# Side-chain replacements in a minibinder against a DNA alkylation repair protein

A tryptophan sits amid the hydrophobic side chains of this binding site, with lysines and arginines nearby. It belongs to the target, a DNA alkylation repair protein from Bacteroidales. The binder is a three-helix protein of 76 residues. All structures and binding outcomes here are computed rather than measured.

Target sequence: MIKHWQKELNEAARPEKIKILSSFFKTGPGEYGEGDVFIGLAVPDNRTVSKRYLIADFPDLAVMLDSPIHEYRLSALLVMVEQYKRARRNPAFRESLVKFYIDNAVKANNWDLVDLSAPYILGEHVYESSDDEVLYRFSESDNLWEQRIAIVSTLALIRHGRFDVTIKLAERYMSHTHQLIHKAAGWMLREMGKRGGDVELHDFLDTHASVMPRTMLRYAIERLDPDERKHYMNLK

Starting binder: HLTKEQKLELYGEAFWQVFEAAADAGDDEDDVERLEYLADQVLDAFVAADKGTDTPGQFDEVMALKQEILDEMDAK

Here is the predicted structure of the unmutated complex.
Amino acid sequence: MIKHWQKELNEAARPEKIKILSSFFKTGPGEYGEGDVFIGLAVPDNRTVSKRYLIADFPDLAVMLDSPIHEYRLSALLVMVEQYKRARRNPAFRESLVKFYIDNAVKANNWDLVDLSAPYILGEHVYESSDDEVLYRFSESDNLWEQRIAIVSTLALIRHGRFDVTIKLAERYMSHTHQLIHKAAGWMLREMGKRGGDVELHDFLDTHASVMPRTMLRYAIERLDPDERKHYMNLK
Amino acid sequence: HLTKEQKLELYGEAFWQVFEAAADAGDDEDDVERLEYLADQVLDAFVAADKGTDTPGQFDEVMALKQEILDEMDAK
Repeated sequence: MIKHWQKELNEAARPEKIKILSSFFKTGPGEYGEGDVFIGLAVPDNRTVSKRYLIADFPDLAVMLDSPIHEYRLSALLVMVEQYKRARRNPAFRESLVKFYIDNAVKANNWDLVDLSAPYILGEHVYESSDDEVLYRFSESDNLWEQRIAIVSTLALIRHGRFDVTIKLAERYMSHTHQLIHKAAGWMLREMGKRGGDVELHDFLDTHASVMPRTMLRYAIERLDPDERKHYMNLK
Repeated sequence: HLTKEQKLELYGEAFWQVFEAAADAGDDEDDVERLEYLADQVLDAFVAADKGTDTPGQFDEVMALKQEILDEMDAK
């Protein structure tokens, strides 16, 4: 029921929010979200509508993911996250959903689309299967969003106490030039330190802080004491 | 004392922080809902500041609320 799904999203949208959402997600010329189209729908309102479409099949999800409208693509991803979560006792369906996510990953083409989907589908899959090769393959992609998916998916591994993939990708991403990758890697390092990896975080910082991209370092140390933050920011 | 441009930058950073926290909360629907409504409140405050219709204490109130909720999520 694609027409009803889109109609309900449009009815929940607030046009006065279009301008600021377009600004936050950098839709102008030369920006990472260039050409993206917003209808002005906040995430809570999108989730309320999306929960009515959990019966959507892959063809319906593909139509929504192919849309130029940001909140339609988000709605499909939110449905997929919920479908994955509810399929705990259906591993065949979860495997099909993961394949569909991988095949359509480049359509999660802004940072919120990645962040609200990747940990809950691809990250959980990687943890359950112990097959992390897909994350390294995504990290080597020319596509910015697949690169971000790789590191943000490791949030699921961090939540289960596994830090090795996060560390390896963050090391590789120190030579990356895009701020969205530096922010994502720094964020995951911070979460590692919060969730049982404090030793691993400090070892990483002791080794790399003098040469880390400044944005990545700033994000990684955000929860450290003020004296420690100053120490790592000032390392030569 | 913050300029308008500094307030807008800090609201943008708050918006990112709240989205990150919502991703972290993932399995807890009540926490995700609180965080996503907080993100919308930050967005509304940004709009008001940008238009010059914000109230004198709004920045401090919104940022304090954001920090209070983020601290609650961090304690879990």

Each mutant is made from, and compared with, the best design so far, called the template. Replacements are always in the binder.

## Glu36→Ala

Problem: What does Glu36→Ala do to the binder's affinity for the target?

Solution: It sharply lowers predicted affinity, so the template stays. Glu36, on helix 2, rests against target Val43, Pro44 and Arg47, forming a salt bridge with the arginine. Alanine cannot make that bridge, a plausible cause, though the mutant cannot be placed reliably on the target.

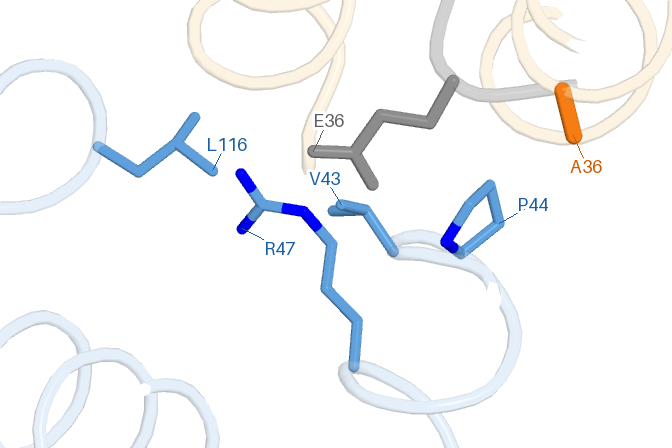
Glu36→Ala near target Val43, Pro44 and Arg47, with the old side chain gray, the new one orange and target residues blue. Here and below, any dashes link polar atoms that lie close in one sampled model; the description keeps to bonds found in a majority of the models.

## Asp24→Val

Problem: What does Asp24→Val do to the interaction with the target?

Solution: It greatly tightens the modelled interaction, and this mutant becomes the template. Asp24, on helix 1, makes a backbone hydrogen bond to target Arg159 but lies near the like-charged target Glu191. Valine nestles against target Leu155, Trp187 and Glu191, probably exchanging repulsion for hydrophobic packing.

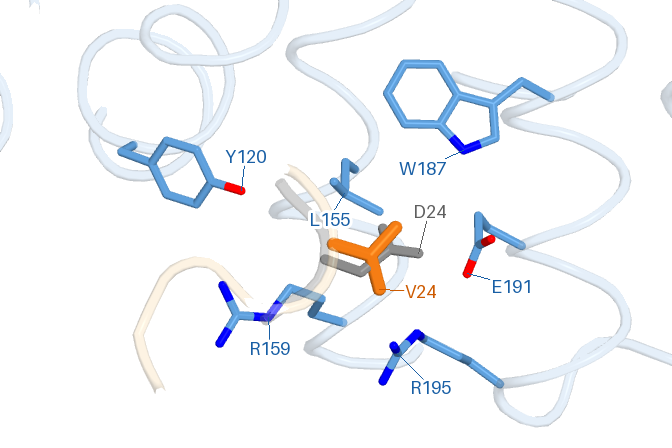
Asp24→Val among target Leu155, Arg159, Trp187 and Glu191.

## Trp16→Met, Glu36→Ala and Asp40→Ala

Problem: With these three replacements, is binding tightened or loosened?

Solution: Much loosened, by the prediction. On helix 1, Met16 keeps target Trp111 and Lys183 but loses Leu180. On helix 2, the alanines give up salt bridges to target Arg47 and Lys17. Losing Glu36 may suffice to explain the drop, but this mutant does not separate the three.

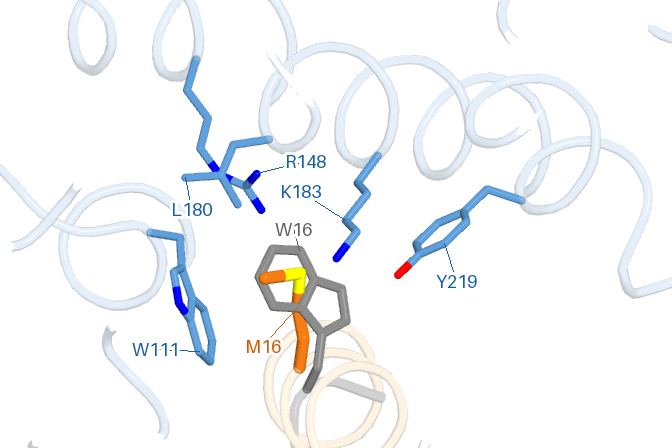
Trp16→Met beside target Trp111, Leu180 and Lys183.

## Glu36→Ala alongside Val24

Problem: Will the target be bound less tightly after Glu36→Ala alone in the current template?

Solution: Yes, far less tightly in the model. Ala36 still meets target Pro44 but no longer reaches Val43 or Arg47. The glutamate's length and charge seem to matter in both templates.

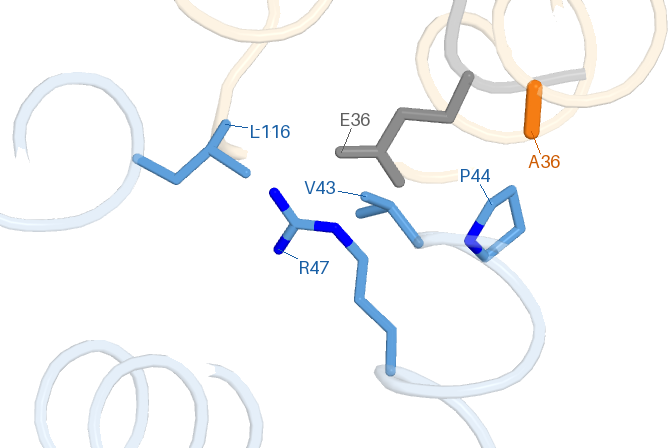
Glu36→Ala facing target Val43, Pro44 and Arg47.

## Asp50→Glu

Problem: What does Asp50→Glu do to affinity?

Solution: Nothing meaningful; predicted affinity holds steady and the template stays. This helix 2 residue goes from grazing target Ile20 to grazing target Lys19. Keeping the charge at so light a contact plausibly changes little.

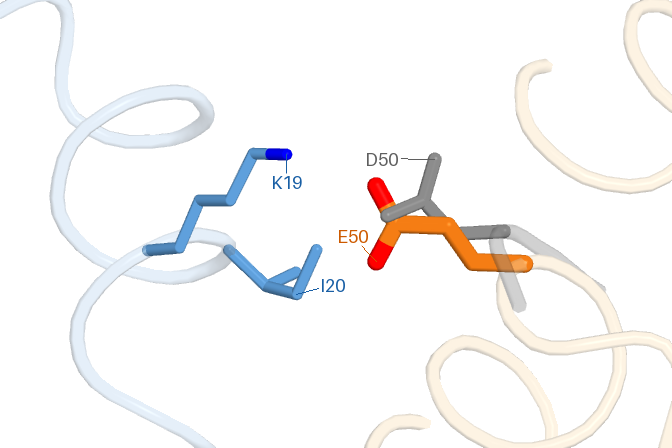
Asp50→Glu near target Lys19 and Ile20.

## Leu43→Phe

Problem: How does Leu43→Phe affect the interaction?

Solution: The computed interaction holds, and leucine stays. Either side chain on helix 2 covers target Ile20, Leu21 and Phe24, although phenylalanine loses target Lys17. This hydrophobic patch appears to accept the ring without rewarding it.

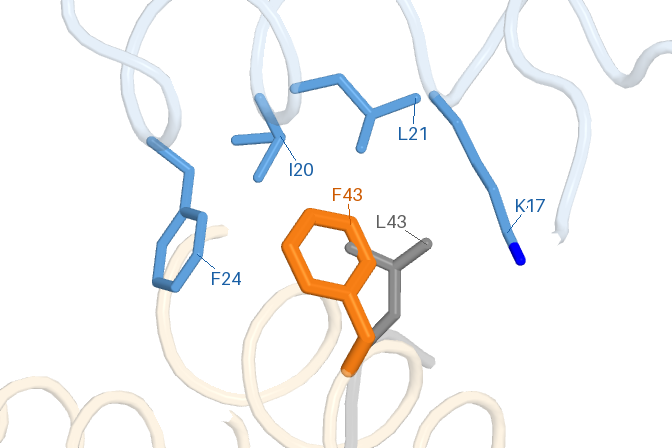
Leu43→Phe with target Lys17, Ile20, Leu21 and Phe24.

## Gly26→Tyr, Asp74→Arg and Lys76→Tyr

Problem: With this trio, is binding tightened or loosened?

Solution: Loosened, by the look of the model. Tyr26 on helix 1 gains packing against target Val81 and Tyr120, while terminal Tyr76 finds no lasting partner. On helix 3, Arg74 forfeits salt bridges to target Lys194 and Arg223 and brings positive charge beside the latter. That reversal is a likely cause, though untested alone.

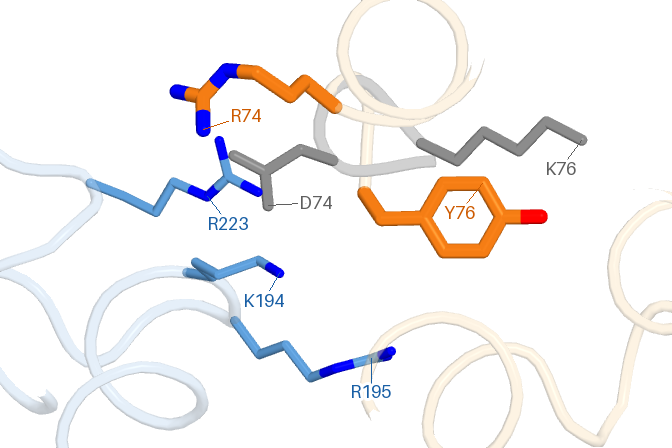
Asp74→Arg and Lys76→Tyr near target Lys194, Arg195 and Arg223.

## Phe15→Gly

Problem: Will the target be bound less tightly after Phe15→Gly?

Solution: Yes, predicted binding weakens. Phe15, on helix 1, lies against target Phe24 and Trp111, whereas glycine only brushes Phe24. Binder Leu43 and Phe46 also lose contacts, suggesting that the ring supports a wider hydrophobic cluster.

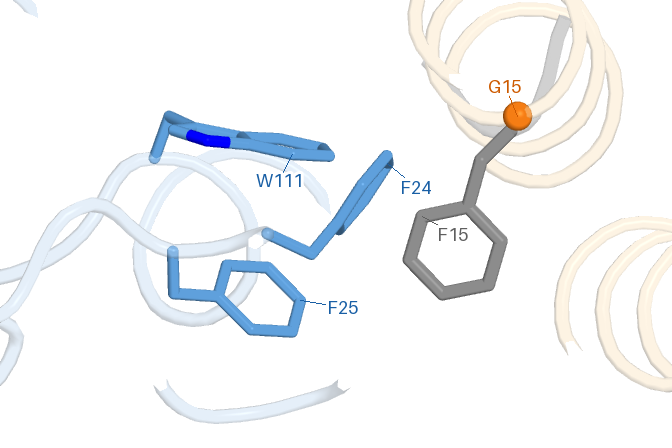
Phe15→Gly beside target Phe24, Phe25 and Trp111.

## Glu36→Ser, Asp40→Glu and Asp44→Trp

Problem: What do these helix 2 replacements do to affinity?

Solution: They lower predicted affinity steeply. Ser36 keeps only target Pro44, losing the bridge to Arg47. Both bridges to target Lys17 also vanish: Glu40 merely skims it, and Trp44 makes no stable contact. The lost charge pairs probably matter, but their shares are unresolved.

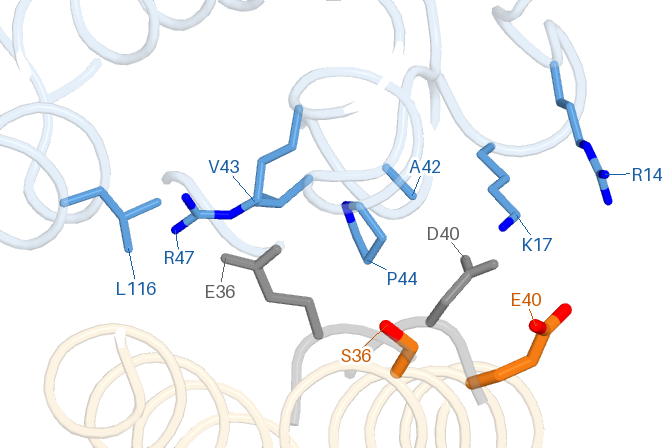
Glu36→Ser and Asp40→Glu with target Lys17, Pro44 and Arg47.

## Trp16→Met, Ala22→Met and Tyr37→Asn

Problem: What does this combination do to the interaction?

Solution: It greatly tightens the predicted interaction, and all three enter the template. On helix 1, Met22 reaches target Leu116 where alanine only grazed Tyr120, while Met16 keeps target Trp111 but leaves Leu180 and Lys183. Position 37, on helix 2, brushes target Pro44 either way. The new hydrophobic contact may help, but no replacement can be credited alone.

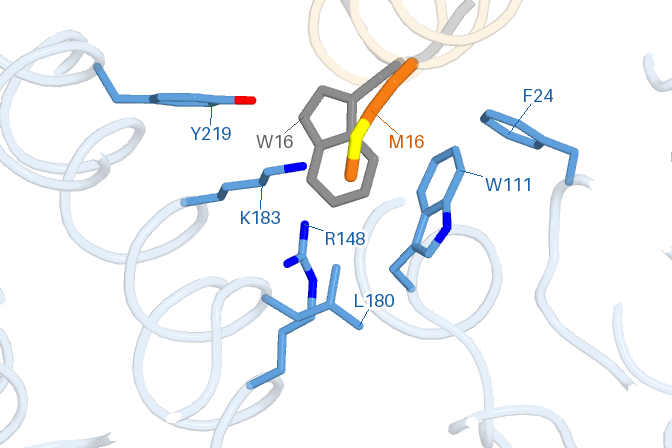
Trp16→Met near target Trp111, Leu180 and Lys183.

## Phe15→Met, Asp50→Gln and Lys76→Asp

Problem: With these replacements, is binding tightened or loosened?

Solution: Greatly loosened, the model suggests. Phe15 now touches target Leu21, Phe24 and Phe25, of which methionine keeps just Phe24. Gln50 loses the salt bridge that Asp50 makes to target Lys19 in this template, and Asp76 has no steady partner. Reduced packing and lost charge pairing could both contribute.

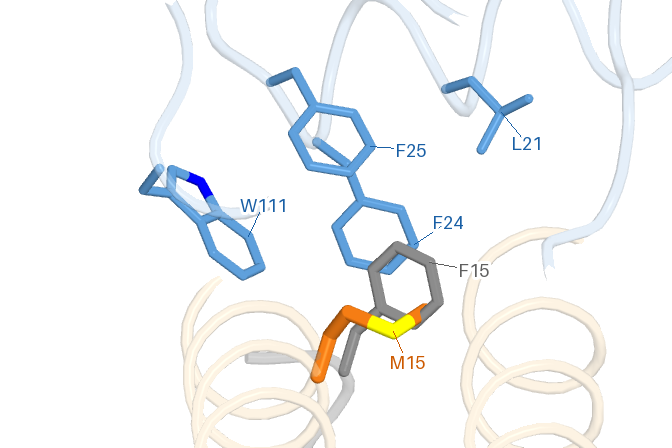
Phe15→Met among target Leu21, Phe24, Phe25 and Trp111.

## Lys51→Tyr

Problem: Will the target be bound less tightly after Lys51→Tyr?

Solution: Yes, far less tightly, as computed. Lys51, on helix 2, scarcely meets target Glu16, and tyrosine holds no contact. Packing elsewhere shifts, with binder Phe15 leaving target Leu21 and binder Val24 leaving target Trp187, but the local contacts do not explain so large a drop.

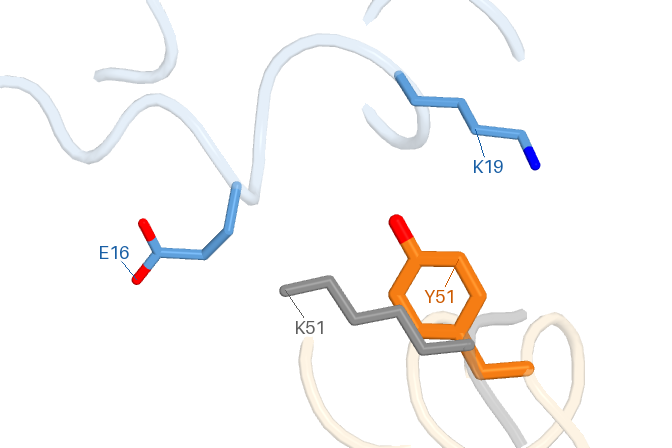
Lys51→Tyr near target Glu16 and Lys19.

## Phe46→Ala

Problem: What does Phe46→Ala do to affinity?

Solution: It raises predicted affinity and joins the template. On helix 2, alanine keeps target Phe24 but releases Ile20. Meanwhile binder Leu8, Tyr11 and Phe15 gain contacts with target Ile20, Phe24 and Trp111, respectively. Removing bulk may let helix 1 settle against the target.

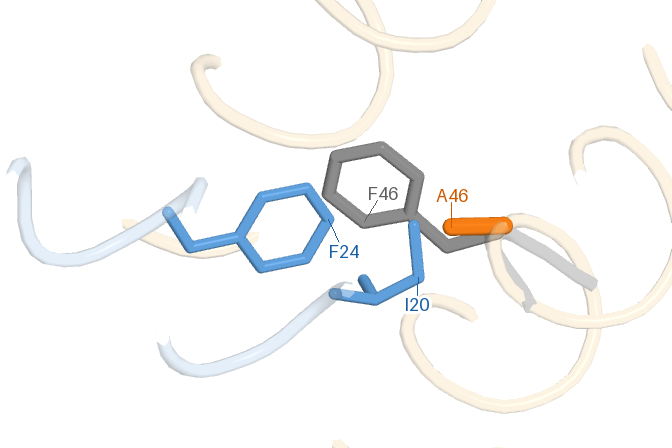
Phe46→Ala beside target Ile20 and Phe24.

## Glu29→Val

Problem: What does Glu29→Val do to the interaction?

Solution: Nothing notable; the modelled interaction holds and the template stays. Valine removes a salt bridge from helix 2 to target Lys85, so that pair seems to contribute little.

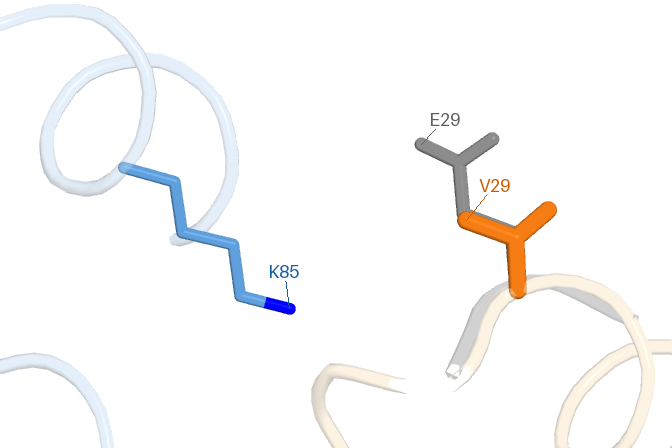
Glu29→Val near target Lys85.

## Asp40→Ala, Lys51→Asn and Ala75→Asn

Problem: With these three, is binding tightened or loosened?

Solution: Seemingly neither in the prediction, so none is kept. Ala40 retains target Pro44 and loses the Lys17 bridge, but also escapes the like charge of target Asp45, perhaps in compensation. Asn51 has no regular contact, and Asn75 on helix 3 just brushes target Lys194.

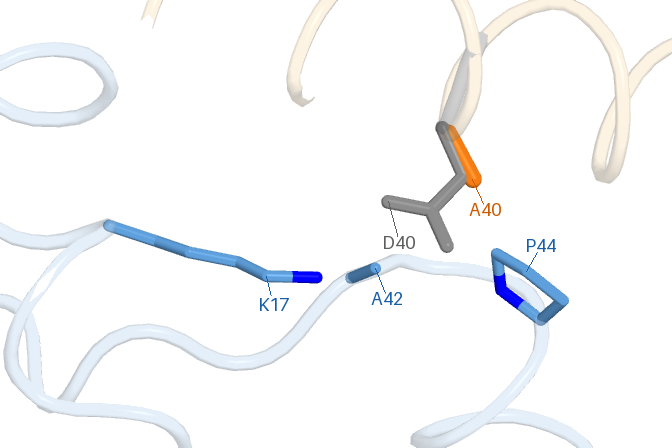
Asp40→Ala with target Lys17, Ala42 and Pro44.

## Lys76→Glu

Problem: Will the target be bound less tightly after Lys76→Glu?

Solution: No, about equally tightly in the model, and the template stays. The terminal lysine only grazes target Lys194, and glutamate forms no lasting contact, which may explain the indifference to charge.

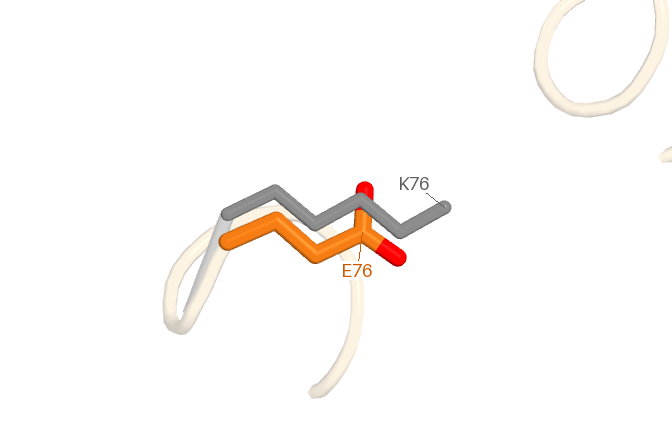
Lys76→Glu, with no target residue close enough to be drawn.

## What this target wants from a binder

The best design carries Trp16→Met, Ala22→Met, Asp24→Val, Tyr37→Asn and Phe46→Ala, and is predicted to bind far better than the start.

Final binder: HLTKEQKLELYGEAFMQVFEAMAVAGDDEDDVERLENLADQVLDAAVAADKGTDTPGQFDEVMALKQEILDEMDAK

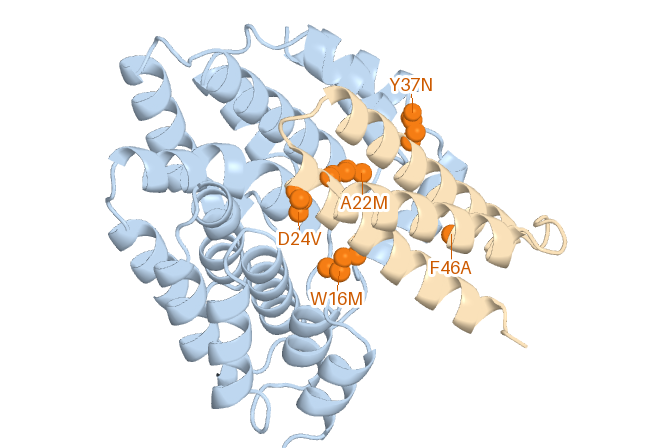
The final complex, with the target pale blue, the binder pale orange and side chains that differ from the start as orange spheres.

The predictions favor a hydrophobic face on helix 1: aromatic Phe15 against target Leu21, Phe24, Phe25 and Trp111, and nonpolar Val24 beside target Trp187 and Glu191. Binder Met16 and Met22 are supported only as a group with Asn37, while binder Phe19 packs broadly but is never varied. On helix 2, leucine or phenylalanine serves at 43, and alanine is preferred to phenylalanine at 46.

Among charges, the predictions most clearly favor binder Glu36 paired with target Arg47, and more tentatively binder Asp74 with target Lys194 and Arg223. The binder's acids at 29 and 40 appear more dispensable. The changes to avoid, by these predictions, are shortening Glu36, stripping the ring from Phe15, returning aspartate to 24, placing tyrosine at 51 and, probably, putting positive charge at 74.